Designing a minibinder for a bacterial helix-turn-helix protein

The target is a bacterial protein, or one domain of it, with a DNA-binding helix-turn-helix fold.

Target sequence: MQLRDQLERLIEDLVARGVRYEEALGEFEKRFIAHVLTRAGGNLGKAAELLGMHRNTLSRKIAEHRLRRP

Starting binder, 83 residues: GGGSSSDFVRKFREFLAAVGRLVDEAFDEYERRRRELGEDDEEAFEALKKTIQALTKELKADFKALYEAAKRDPEALRAFLAA

Backbone model:
Amino acid sequence: MQLRDQLERLIEDLVARGVRYEEALGEFEKRFIAHVLTRAGGNLGKAAELLGMHRNTLSRKIAEHRLRRP
Amino acid sequence: GGGSSSDFVRKFREFLAAVGRLVDEAFDEYERRRRELGEDDEEAFEALKKTIQALTKELKADFKALYEAAKRDPEALRAFLAA
Repeated sequence: MQLRDQLERLIEDLVARGVRYEEALGEFEKRFIAHVLTRAGGNLGKAAELLGMHRNTLSRKIAEHRLRRP
Repeated sequence: GGGSSSDFVRKFREFLAAVGRLVDEAFDEYERRRRELGEDDEEAFEALKKTIQALTKELKADFKALYEAAKRDPEALRAFLAA
């Protein structure tokens, strides 16, 4: 996958900086959810379905990450 | 001057942009099928769903594997990535 090379460089930097795995993964998840939600037109049900999670789970993650709705 | 912090933020944003392009490609194809085929195409939506979920699953798995390898042995990580 084309992304593997970019991920490799990113991971090297994360480890060198002492960024914890949970922090790095959380930021990635936040951005990925925001992107999918935006492309789904802010439709929480549609975004949850695309992400493979229950609507209540997505709603909780949105609040946890303080994401803006489109 | 631009310190290593701004290099890290830039690399992180570049990675997210690359992931975002894959997401956009999947949505663009789905939207193209809807426009050209004239309705909610349940098959097209299922394809979009499978693509988004596969991206999530594979990227999370790769992220975890690479992070744990880098943490244990940076030399082993470099060898693994070269293969």

The site is mostly helical, with hydrophobic target residues such as L7, I11, F28, F32 and L50 bordered by polar ones such as D13, H35, R39 and E49. Nothing here is measured: structures are modelled, and each edit's effect is inferred from computation. Each mutant is compared with the parent, the best design so far, and an edit carries forward only if its mutant becomes the parent.

Problem: The claim is that F15->L improves on the parent. Agree or disagree?

Solution: Disagree; predicted binding is about equal. In the binder's first helix, F15 lies against target L3, Q6, L7, L10 and F28. Leucine loses only L10, so a smaller hydrophobe seems sufficient.

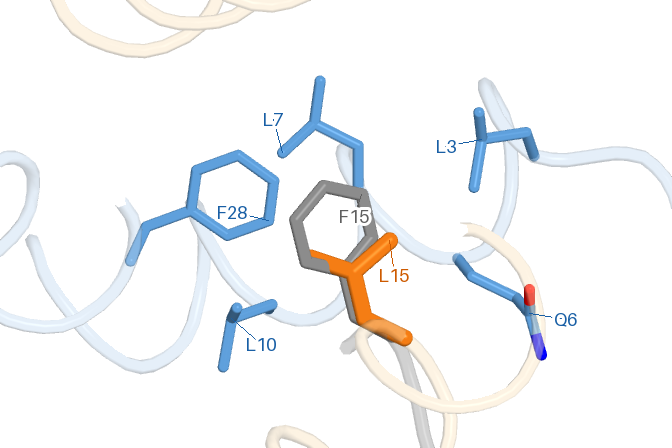
F15->L beside target L3, Q6, L7, L10 and F28, with the old side chain gray, the new one orange and target residues blue. Throughout, dashed lines are the polar contacts of just the one model drawn; the text follows the consensus of the predictions, so the two can differ.

Problem: Is K49->R likely to make the binder stickier?

Solution: No, likely unchanged. Arginine at this second-helix position still rests on target E49 and L50 but loses lysine's salt bridge to E49. Binder G20 gains a backbone hydrogen bond to target H35.

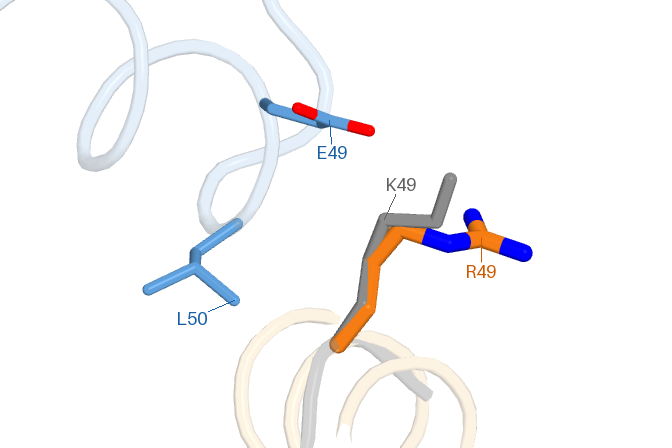
K49->R with target E49 and L50.

Problem: Is A70->L favourable or unfavourable for binding?

Solution: Neither; it is predicted to be neutral. Both residues meet target V15 from the second helix. With the bulkier leucine the pose shifts, and binder K64, L66 and Y67 lose some packing.

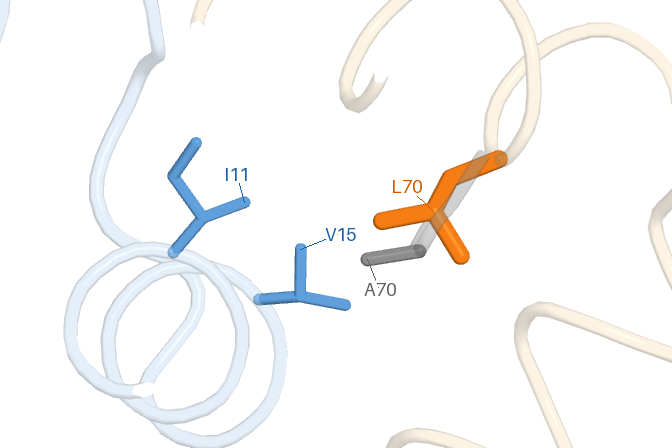
A70->L near target I11 and V15.

Problem: Should the L59->M mutant be considered a downgrade?

Solution: No, a lateral move in the model. Flexible methionine keeps this second-helix position against target L3 and F28 and adds L7. Elsewhere, binder L81 gains target E12 while binder Y67 loses target I11.

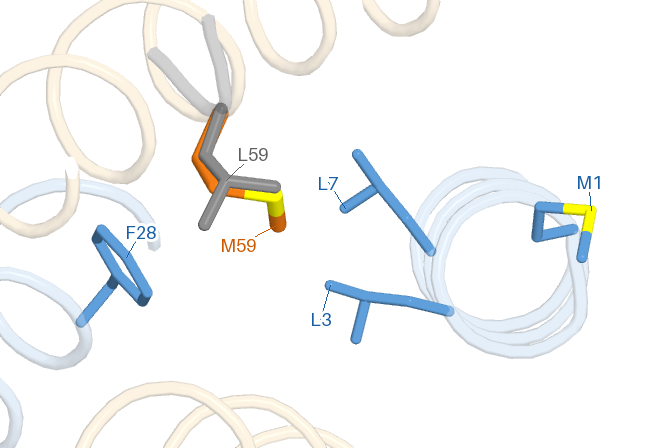
L59->M among target M1, L3, L7 and F28.

Problem: Is the K11->L mutant worse at binding than the parent?

Solution: No, it is predicted to be equivalent. Leucine still touches target D13 from the first helix but cannot form lysine's salt bridge, which suggests that bridge contributes little.

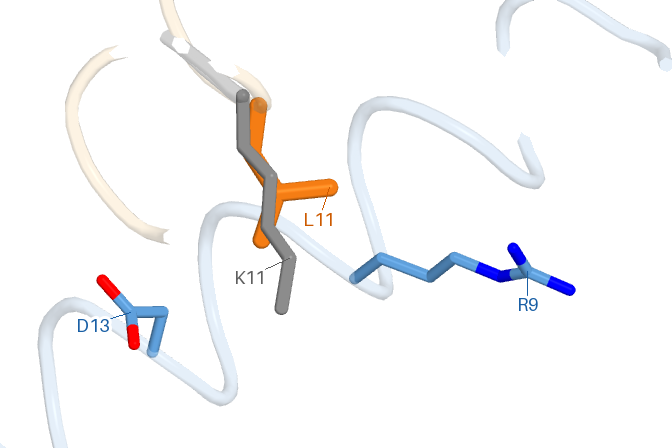
K11->L near target R9 and D13.

Problem: Suppose someone calls K49->Y an improvement. Agree or disagree?

Solution: Disagree; computed binding is about the same. Tyrosine keeps the contact with target E49 and L50 without the salt bridge, and binder Q53 loses target G52. As with arginine, the bridge appears dispensable.

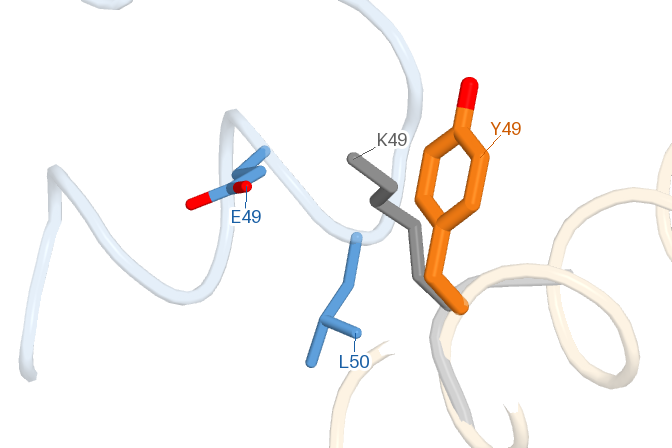
K49->Y with target E49 and L50.

Problem: Is F27->R likely to make the binder stickier?

Solution: No, likely far less sticky. In the first helix, F27 nestles against target R39 and L50. The mutant cannot be placed reliably, so its contacts are unknown. Plausibly, arginine removes hydrophobic packing while bringing a positive charge next to target R39.

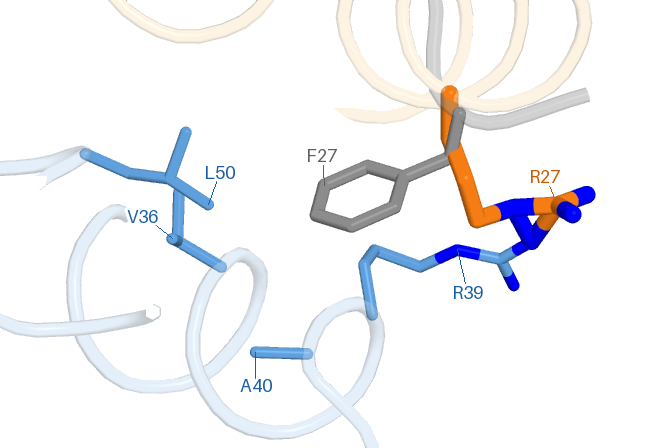
F27->R near target V36, R39, A40 and L50.

Problem: Does Q53->S help or hurt binding?

Solution: Neither, by prediction. From the second helix, Q53 hydrogen-bonds to the backbone of target E49 and touches L51 and G52. Short serine merely grazes L50, and binder I52 loses target F32, without apparent cost.

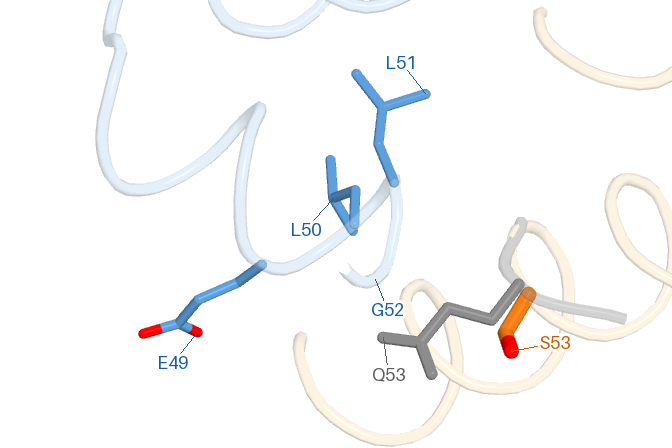
Q53->S near target E49, L50, L51 and G52.

Problem: Does D24->E count as a downgrade from the parent?

Solution: Yes, a predicted downgrade. Glutamate keeps the first-helix aspartate's hydrogen bond to target H35 and salt bridge to R39, and adds packing against R39. These contacts do not explain the loss, though the longer side chain may fit less comfortably.

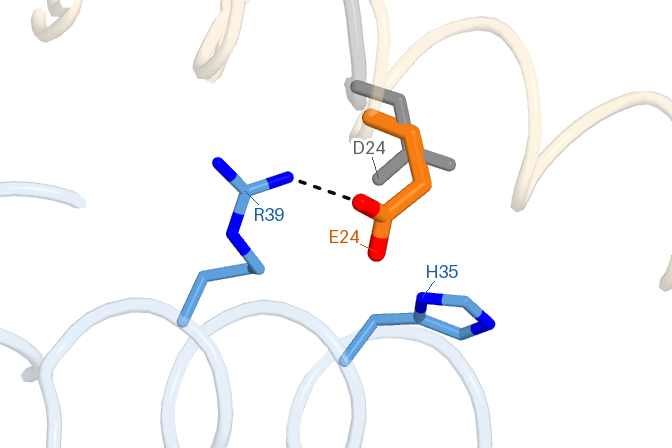
D24->E with target H35 and R39.

Problem: Does the L66->H mutant bind worse than the parent?

Solution: No, it is modelled as equivalent. L66, in the second helix, touches target L7 and I11. The more polar histidine trades L7 for E8, and binder Y67 loses target I11.

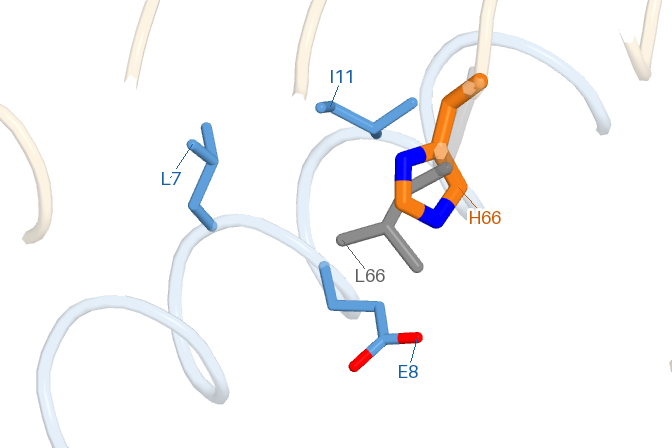
L66->H beside target L7, E8 and I11.

Problem: The claim is that T56->N makes a better binder. Agree or disagree?

Solution: Agree, it is predicted to bind better and becomes the parent. Threonine and asparagine both lean on target F32 from the second helix. Farther off, binder F8 gains target D13 and V19, while binder D7 nears the like-charged target D13. The contacts offer no clear reason for the gain.

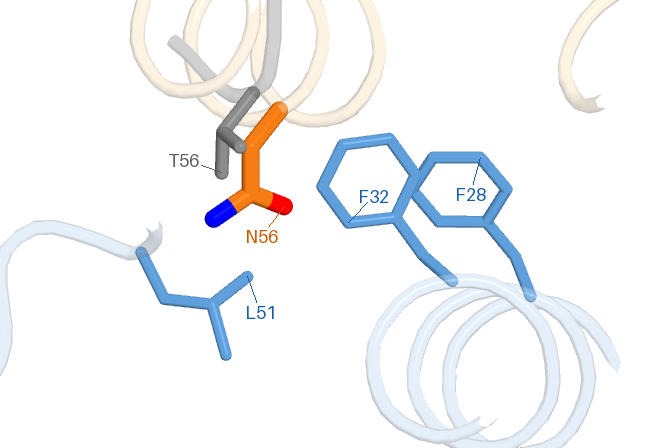
T56->N near target F28, F32 and L51.

Problem: Is L66->F likely to make the binder stickier?

Solution: No, likely unchanged. Leucine now touches target L7, E8 and I11, and the larger ring adds R4, while binder F8 loses target V19. Together with the histidine mutant, this suggests a tolerant position.

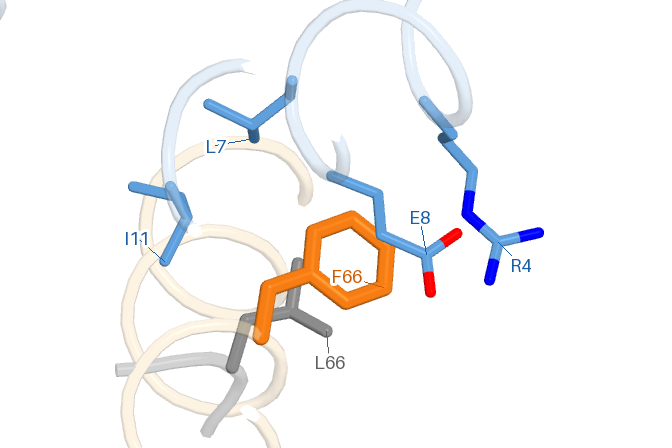
L66->F beside target R4, L7, E8 and I11.

Problem: Is K64->M favourable or unfavourable?

Solution: Neither; it looks neutral in the model. Both long side chains reach target Y21 from the second helix, so the charge seems unnecessary. Binder F8 again loses target V19.

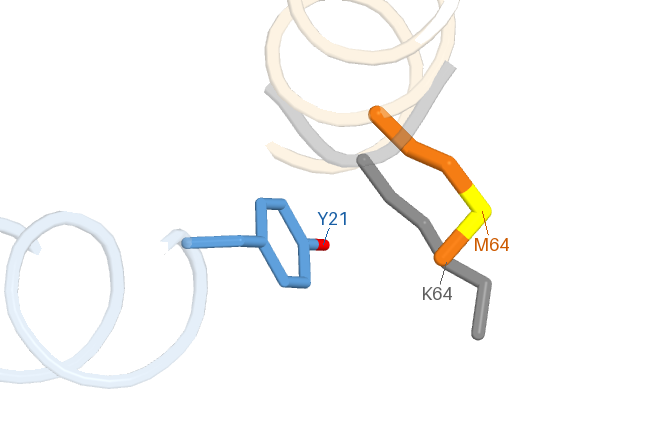
K64->M with target Y21.

Problem: Should L22->R be considered a downgrade?

Solution: No, essentially a predicted tie. Leucine only brushes target L3 from the first helix, while arginine makes fuller contact. The position is probably peripheral enough to accept a charge.

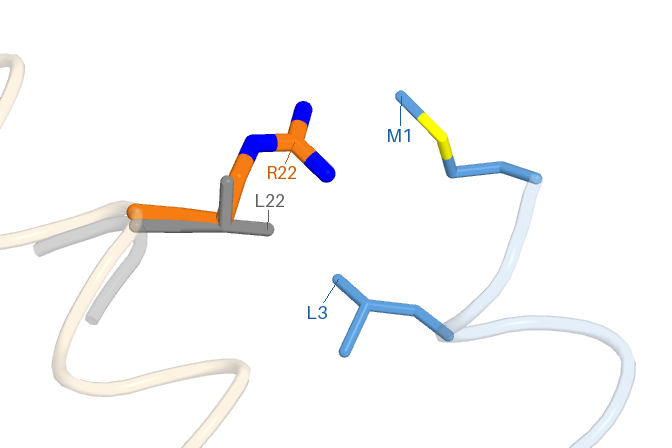
L22->R near target M1 and L3.

Problem: Is the Q53->V mutant a worse binder than the parent?

Solution: No, computed binding is equivalent. Valine gives up glutamine's hydrogen bond and only skims target E49 through G52, and binder K49 loses its salt bridge. As with serine, glutamine's contacts seem expendable.

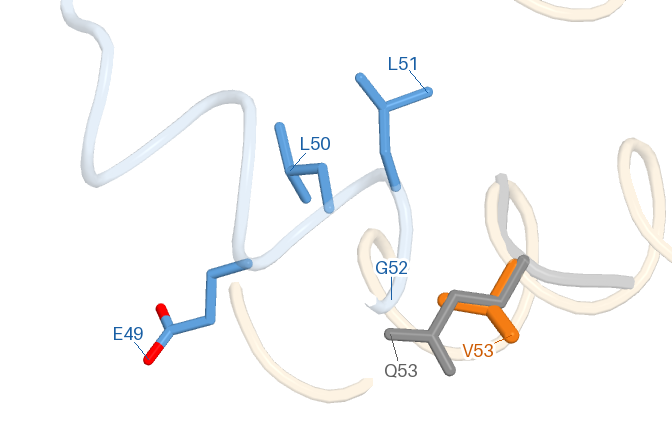
Q53->V near target E49, L50, L51 and G52.

Problem: Suppose someone calls Y67->W an improvement. Agree or disagree?

Solution: Agree, predicted binding improves, and this mutant becomes the parent. In the previous parent, this second-helix tyrosine rests on target V15 and Y21. Tryptophan also reaches I11, L14, V19, R20 and A24. Its broader ring probably fills this largely hydrophobic patch better, outweighing the loss of binder S4's backbone hydrogen bond to target R17 and binder F8's contact with target D13.

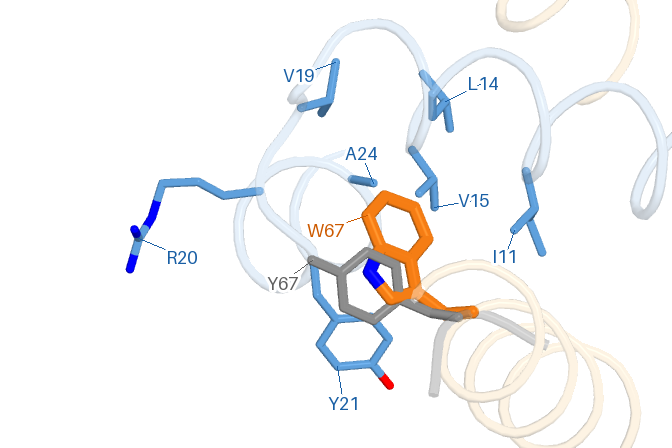
Y67->W among target I11, L14, V15, V19, R20, Y21 and A24.

Problem: Is L16->M likely to make the binder stickier?

Solution: Yes, likely stickier, and it becomes the parent. Both residues lie against target F28 and R31 from the first helix, but binder F12 now also reaches target F28. Unbranched methionine may let these neighbours settle more closely.

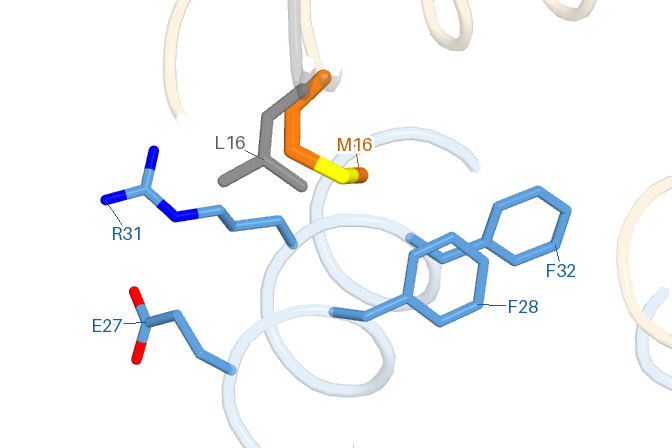
L16->M near target E27, F28, R31 and F32.

Problem: Does G20->F help or hurt binding?

Solution: Neither; the prediction is neutral. The first-helix glycine makes a backbone hydrogen bond to target H35. Phenylalanine replaces it with packing against target R31 and H35, perhaps an even trade.

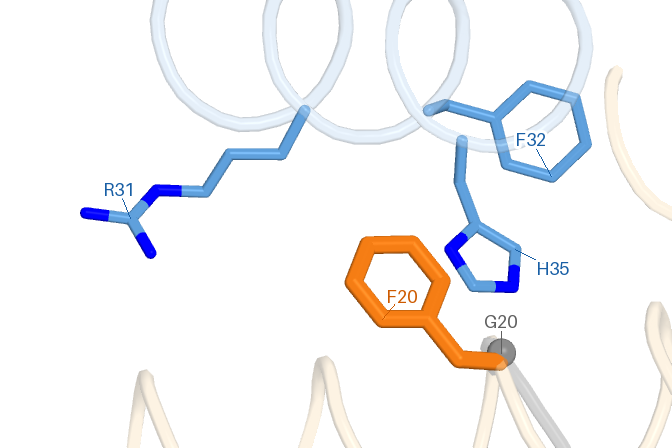
G20->F near target R31, F32 and H35.

The best design carries T56->N, Y67->W and L16->M. It is predicted to bind far better than the start, and its interface is modelled with confidence.

Final sequence: GGGSSSDFVRKFREFMAAVGRLVDEAFDEYERRRRELGEDDEEAFEALKKTIQALNKELKADFKALWEAAKRDPEALRAFLAA

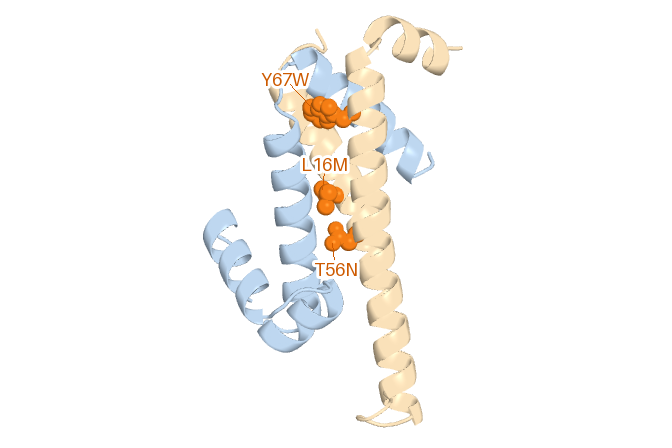
The whole final complex, with the target pale blue, the binder pale orange and side chains that differ from the start as orange spheres.

What does this target want from a binder? The predictions favor broad hydrophobic coverage: a large aromatic, tryptophan, at binder position 67 against the target patch from I11 to A24, and methionine at 16 against target F28 and R31. Binder F12, F15, L59 and F63 also cover the hydrophobic face around target F28, although leucine serves at 15 and methionine at 59. Beside target F32, asparagine is preferred to threonine at 56, for unclear reasons.

Around target H35, R39 and L50, the predictions favor keeping binder F27 and the short acidic D24; binder D28 and E31 also pair with target R39 but are untested. They argue strongly against arginine at 27, and against lengthening 24 to glutamate. Binder positions 11, 20, 22, 49, 53, 64, 66 and 70 tolerate the edits tried, so an added contact or a lost salt bridge need not change predicted binding.